The target is a corrinoid adenosyltransferase from Candidatus Berkelbacteria. Its site is a mostly helical surface that mixes nonpolar and charged side chains.

Target sequence: MAVIYTKAGDKGKAKGFRGNAKLKNDIVFEALGTVDELSASLGLSRVSSASLRVREIIEQIQKDLIGLSALLAGSENRSNNIAGRIKQMEEVIDKIKDEIKIESKFILSGENFSSSYLHLSRTICRRAERRIVELAEQDSGANILIPYFNRLSDLLFALALFSSQRISL

Starting minibinder, 70 residues: HRRRFRFFFNLDDPEERRDLRRGARFLRRLLKEYDDGDDDDDDDDLDDELLRKVARYSRRFLEFYEENLQ

In silico complex, binder last:
């Protein structure tokens, strides 16, 4: 097997066999960048939300993402309570769905600043999940992250709807 | 008279200032991609309407940020 070695590889990427190590690092780099974009978009929604409840939910998500980014970057596994956070998000989704049904008789199309960035955040979240699925194909340790981003996409959709429905009667 | 934007943050909190800076950097990049008309890949879907709204709101946020936080 030919060893392809470049000076760019000395910057912490490729050092041996052509293939998996370089491809995996490229996937991780893209996943980290996508998670950073997700956090930035969520921050814009958070600072523009009139709802303390929404701001607190988003703040906790941003804290989750710091820990998950560290895992993606190869930080040693500190026990992240991923399963517990998924369960908490499911509870929030269920509660919001009940509240939306109560208030959803006549809603204006949501267009406020916060709901727009929540919709954008959902699309970025789905892109992050796709990158993590790709990573899991080469590193099964990443599989534990997939359910988190899948559920987060559902939560962001619910929050966007909730934020849209809280405008005038 | 002027249109009102309401932002809910604590400028005395360094973490919020950092988060806003990240947001501003993200929006500058997003608007650049939008203005450059990079249309053949990522402007499918209904996302065109969302992107128009996001672009409009992003310009307003950056005006606020540059006038008050930078």

At the start, the binder's first helix lies along the target from D36 to V47, and its second along the target from E111 to L120. An early binder loop meets target V47 through A50. All structures and binding outcomes here are computational predictions, and none has been measured. Mutations always refer to the binder, and each mutant is made from and compared with the best design so far.

Is the F26->R mutant worth pursuing for binding?

No, it is predicted to bind far worse. Binder F26, in the first helix, nestles among target E37, A40, S41, L44 and L120. The mutant cannot be placed reliably, probably because arginine brings a charge into a largely nonpolar pocket.

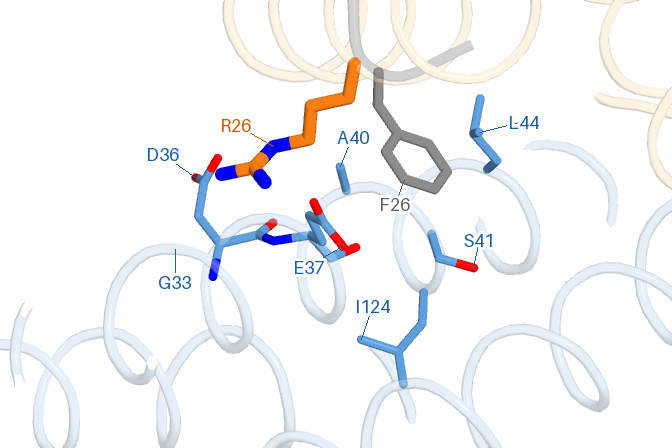
F26->R is overlaid on the earlier pose near target A40, L44 and I124, with the old side chain gray, the new one orange and target residues blue. Only one of the repeated predictions is pictured each time, with dashes for its possible hydrogen bonds; the discussion ignores those that don't recur across predictions.

Would L27->N strengthen the binder's grip?

No, the predicted grip weakens. Binder L27, also in the first helix, rests against target L44 and Y117. With asparagine the pose is uncertain, and its polar amide likely covers these side chains poorly.

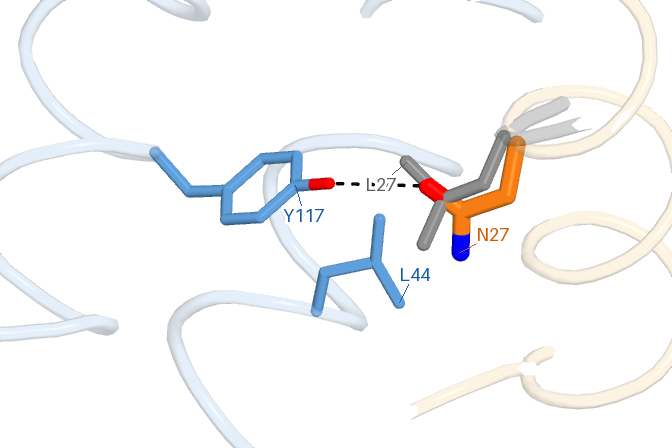
L27->N is shown with target L44 and Y117.

Does L20->K with F61->L make binding tighter or looser?

Far looser, by prediction. Binder L20 in the first helix touches target V47, while binder F61 in the second meets target L44 and F113. No dependable pose emerges. The new charge, the missing ring or both could be responsible.

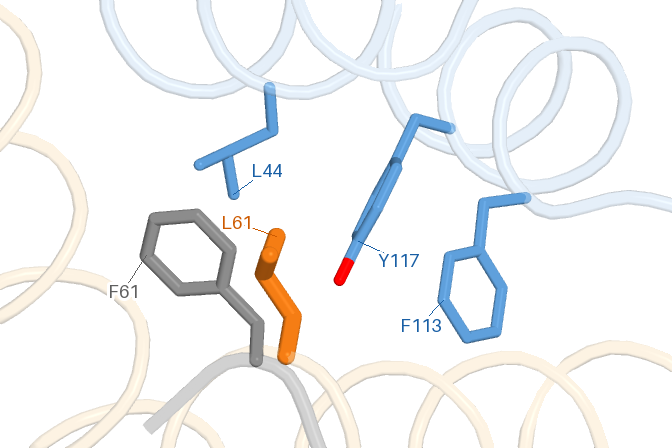
F61->L is shown with target L44, F113 and Y117.

Is S58->D worth pursuing?

No, computed binding is far worse. Binder S58, in the second helix, hydrogen-bonds to target Y117. The mutant has no clear placement, and a larger, charged side chain may be hard to accommodate so close to that ring.

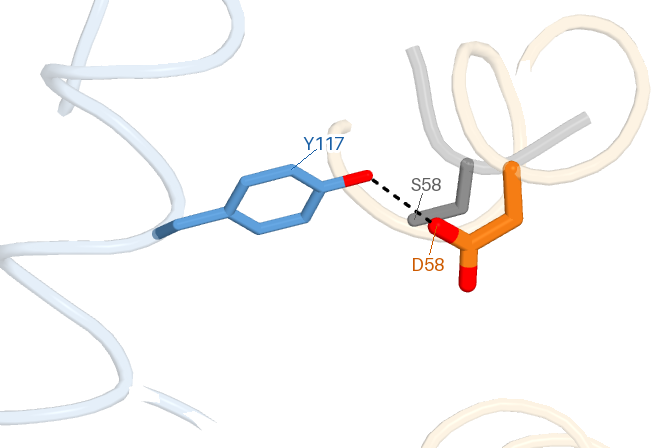
S58->D appears beside target Y117.

Would L20->V with R22->V strengthen the grip?

No, it is expected to weaken. In the first helix, binder L20 contacts target V47, and binder R22 forms a salt bridge with target D36 and a hydrogen bond with target S39. Valine has less reach than leucine and none of arginine's polar chemistry, but the pose is unresolved and neither mutation can be singled out.

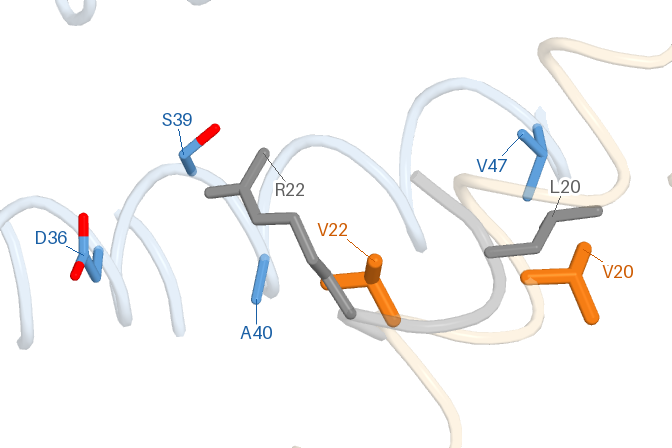
R22->V and L20->V appear with target D36, S39, A40 and V47.

Does the D47->Y mutant bind more tightly or more loosely?

Neither, as it is predicted to bind about as well. Binder D47, in the loop between the helices, has no lasting partner. Tyrosine reaches target T123, but that contact apparently adds little, and the mutation is not kept.

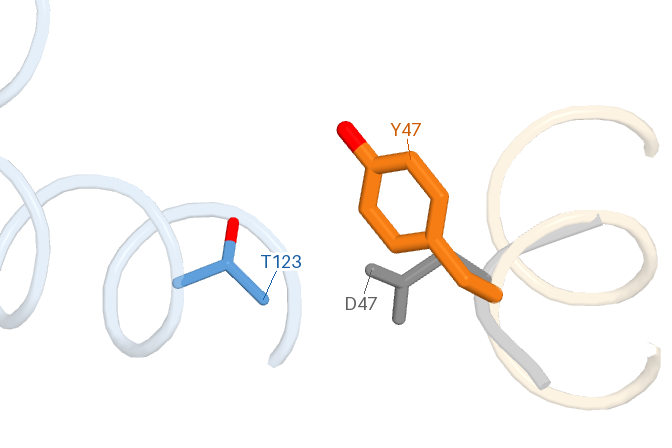
D47->Y is shown beside target T123.

Is V54->Q worth pursuing for binding?

No, modelled binding is worse. Binder V54, in the second helix, sits against target S116 and Y117. Glutamine leaves the pose in doubt, suggesting that a long polar side chain suits this spot poorly.

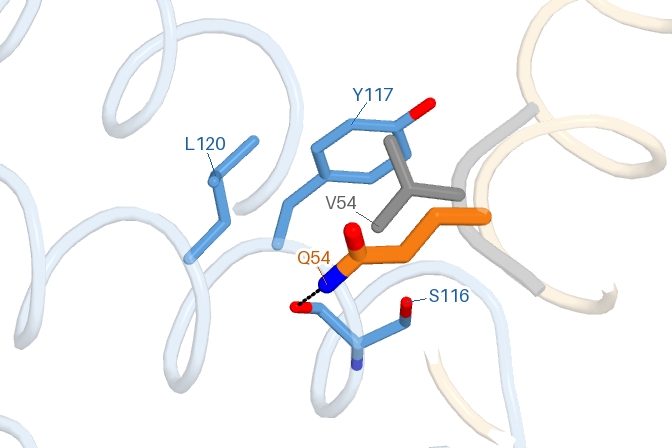
V54->Q appears with target S116, Y117 and L120.

Would F61->H firm up the binder's hold?

No, the predicted hold weakens. Histidine gains a hydrogen bond to target Y117 but gives up phenylalanine's packing against target L44 and F113. Among other shifts, binder R29 loses its salt bridge to target E37. The new bond seems a poor trade for nonpolar contact.

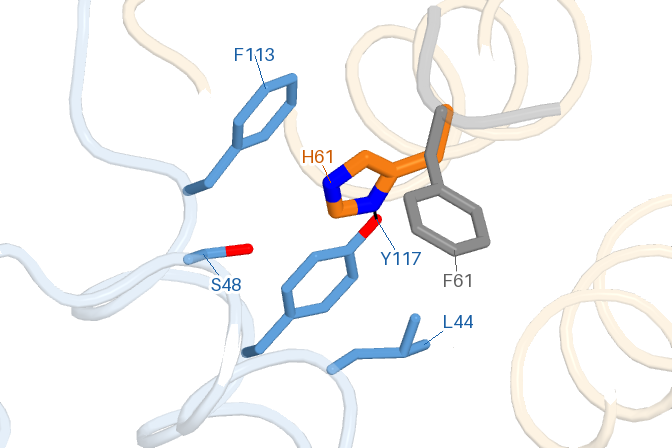
F61->H is shown with target L44, S48, F113 and Y117.

Does F8->Y make binding tighter or looser?

Tighter, in the prediction, and this mutant replaces the start as the best design so far. In the early loop, either residue makes a backbone hydrogen bond with target V47 and lies against target S48, S49, A50 and R55, so local contacts do not explain the gain. Farther away, binder D42 now meets target R127 and R130, and binder D45 pairs with target R126, which may contribute.

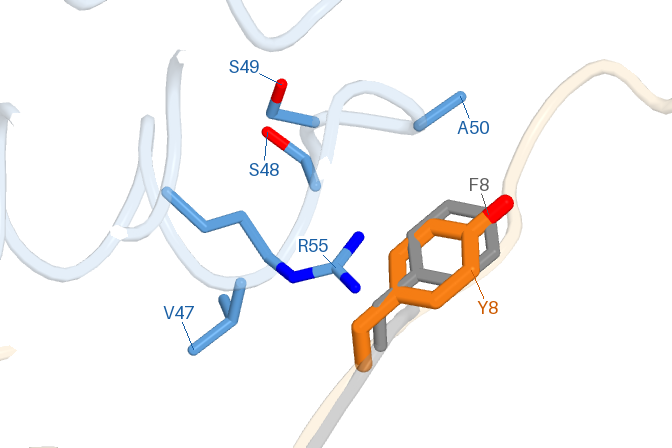
F8->Y appears with target V47 through A50 and R55.

Is the Y57->D mutant worth pursuing?

No, it is expected to bind worse. Binder Y57, in the second helix, hydrogen-bonds to the backbone of target E111 and covers target N112, F113 and S116. Aspartate keeps only the F113 contact, probably being too short to span this patch.

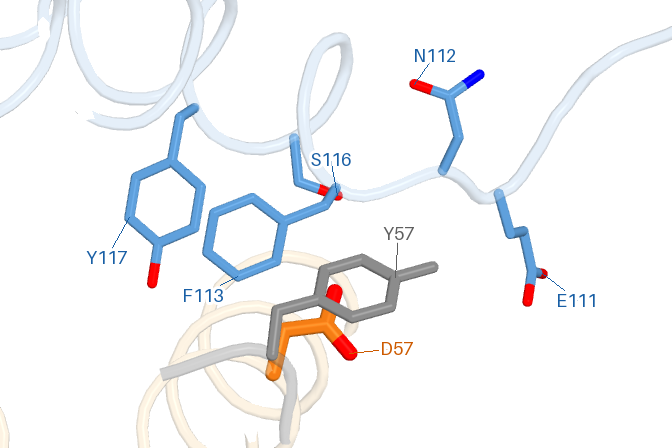
Y57->D is shown with target E111, N112, F113, S116 and Y117.

Would Y8->Q strengthen the grip?

No, the computed grip is weaker. Glutamine only grazes the target residues around V47, and the backbone hydrogen bond is gone. Neighboring binder F7 also loses target V47. The ring may both supply contact surface and hold the loop in position.

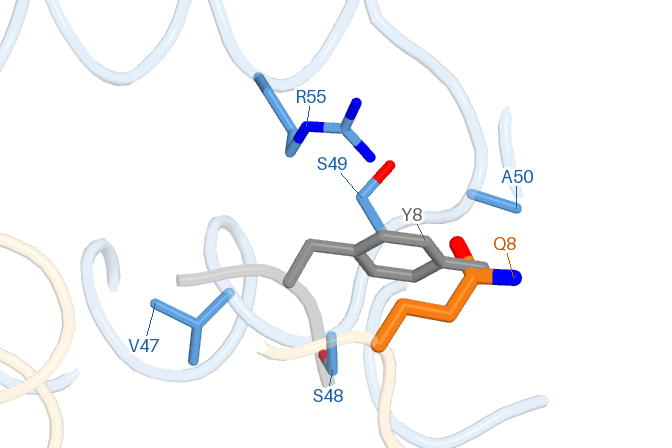
Y8->Q appears with target V47 through A50 and R55.

Does Y8->F with K53->E make binding tighter or looser?

Looser, as modelled. Phenylalanine keeps the local contacts but reverses the earlier favorable mutation. Binder K53, in the second helix, forms a salt bridge with target E111, whereas glutamate carries the same charge as that partner and merely brushes target S116. Both mutations may contribute.

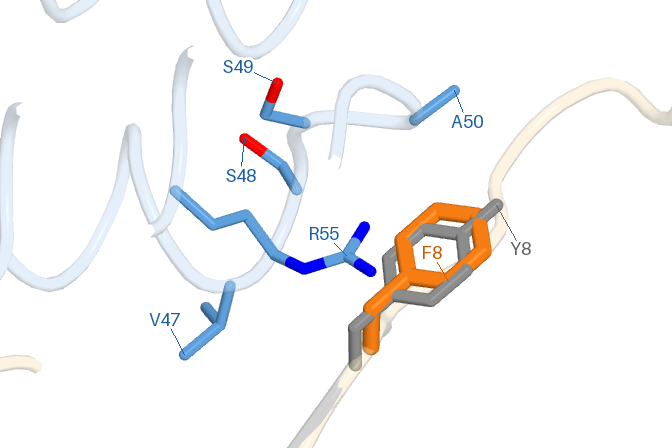
Y8->F is shown with target V47 through A50 and R55.

Is F7->L with F26->W worth pursuing?

No, predicted binding is worse. Binder F7 touches target V47, S48 and F113, of which leucine retains only S48. Tryptophan keeps the pocket contacts of binder F26 and adds target I124. Lost loop packing could outweigh that addition, or the bigger ring could itself strain the fit.

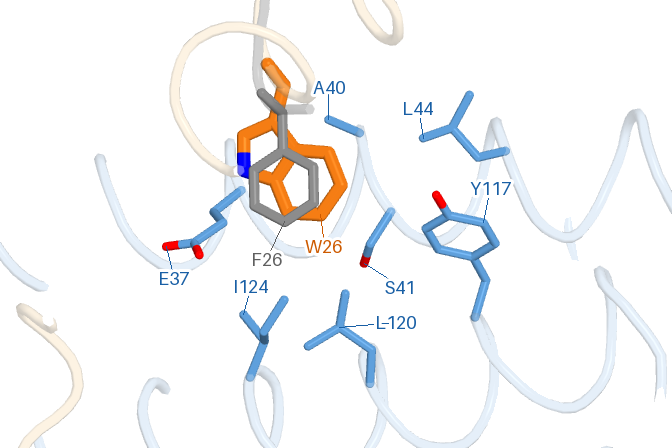
F26->W appears with target residues including A40, L44, L120 and I124.

Would R6->W strengthen the binder's hold?

No, the modelled hold weakens. Binder R6, in the early loop, only skims target V47 and S48, and tryptophan only skims S48. Meanwhile binder F7 loses target V47 and binder Y8 loses target R55, so the bulky ring may unsettle its neighbors.

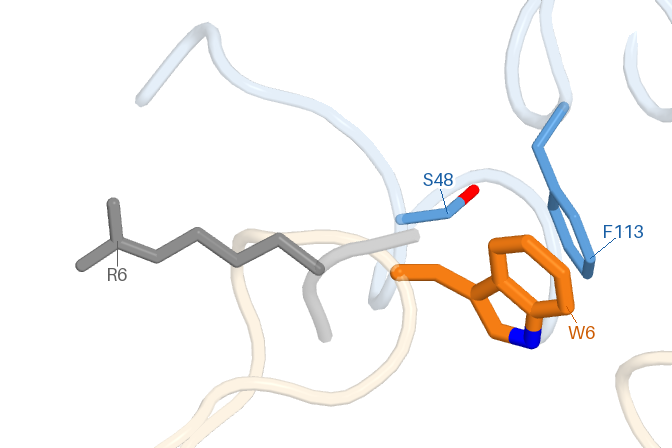
R6->W is shown with target S48 and F113.

Does E16->A with D19->E make binding tighter or looser?

Tighter, by prediction, and both first-helix mutations are carried forward. Alanine gives up a salt bridge to target R46. Glutamate at 19 keeps aspartate's salt bridge to target R46 and hydrogen bond to target Q62, and adds contact with target V47. Its extra reach may help, though neither mutation is tested alone.

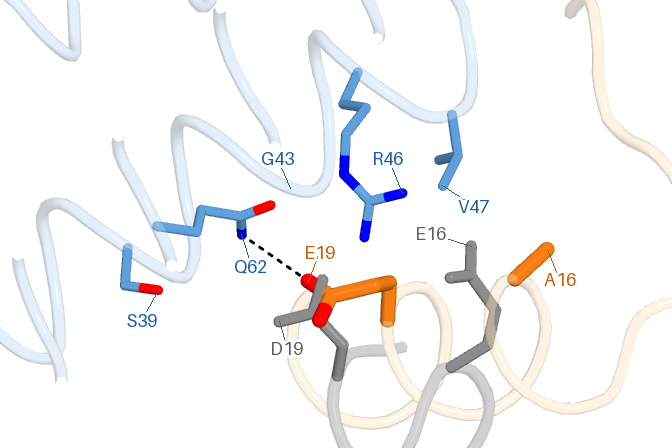
D19->E and E16->A appear with target S39, G43, R46, V47 and Q62.

Is V54->I worth pursuing for binding?

Yes, it is predicted to bind better and joins the best design so far. Valine at this stage contacts only target Y117. Isoleucine preserves that packing and the backbone hydrogen bond while also reaching target S116 and L120. Unlike glutamine, it adds purely nonpolar bulk, which likely fills the space better.

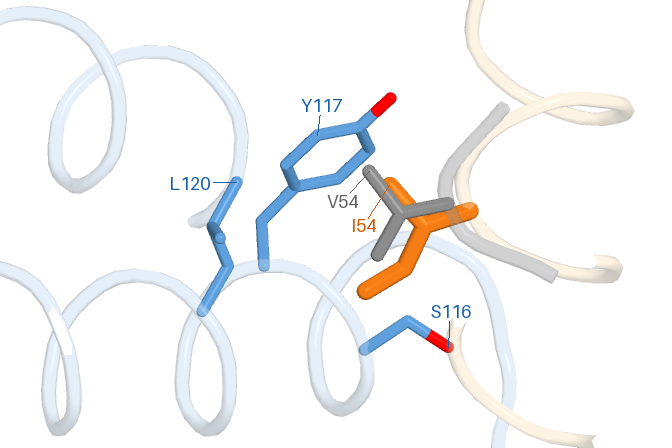
V54->I is shown with target S116, Y117 and L120.

Would D45->E with K53->E strengthen the grip?

No, the expected grip is weaker. Binder D45, in the loop between the helices, currently has no stable partner, and glutamate gains salt bridges to target R126 and R130. However, replacing binder K53 removes a hydrogen bond to the backbone of target E111 and puts a negative charge near that acidic residue.

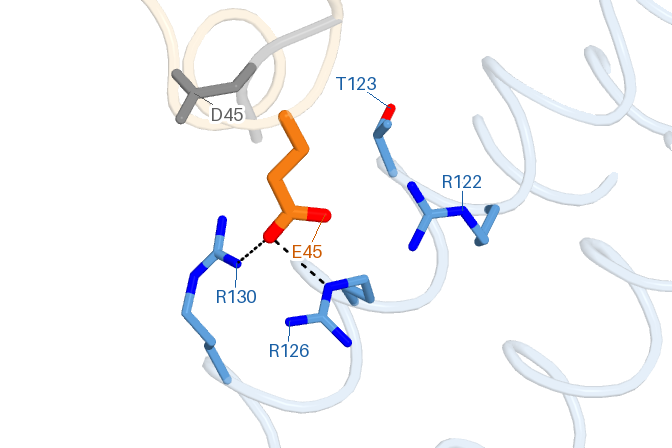
D45->E appears with target R122, T123, R126 and R130.

Does D45->E alone make binding tighter or looser?

Neither, as computed binding is about the same, and the mutation is not kept. Glutamate pairs with target R122 and R126, but salt bridges from a flexible loop may scarcely repay the cost of shedding water and losing motion. This points to K53->E as the likely liability in the previous mutant.

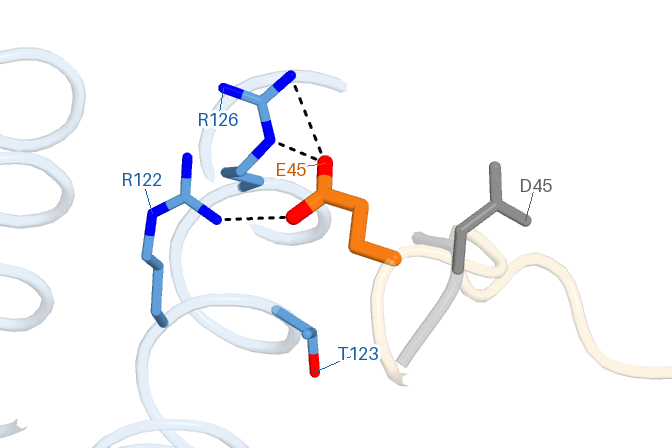
D45->E is shown with target R122, T123 and R126.

Is D47->S worth pursuing?

Not for binding, which is predicted to stay roughly where it was. Neither aspartate nor serine makes a persistent target contact from this loop position, and aspartate stays.

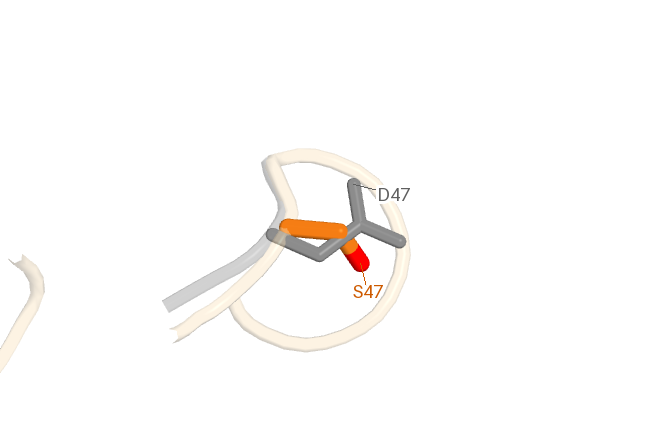
D47->S is shown with no target residue close enough to draw.

The best design overall carries F8->Y, E16->A, D19->E and V54->I. It has a confidently modelled interface and is predicted to bind far better than the start.

Final sequence: HRRRFRFYFNLDDPEARRELRRGARFLRRLLKEYDDGDDDDDDDDLDDELLRKIARYSRRFLEFYEENLQ

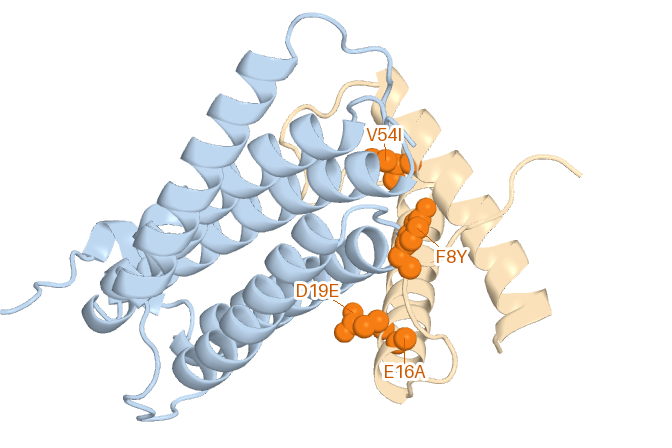
The whole final complex shows the target in pale blue, the binder in pale orange and the side chains that differ from the start as orange spheres.

What does this target want from a binder?

The predictions favor a nonpolar center, with binder F26, L27, I54 and F61 covering target L44, F113, Y117 and L120. Isoleucine is preferred to valine at 54, and small, neutral serine to aspartate at 58. They also favor tyrosine at binder position 8, along target V47 through A50, and at position 57, beside target E111 through F113.

Around that center, the favored design has binder E19 reaching target Q62, introduced together with alanine at 16. It keeps binder R22 opposite target D36, binder K53 near target E111, and binder F7 and L20 on target V47, although these positions are only ever changed alongside another.

The predictions argue against polar or charged replacements in the nonpolar center, removing the rings at binder positions 8 and 57, tryptophan at 6, and probably an acid at 53. New contacts from binder loop positions 45 and 47 bring no clear gain in predicted binding.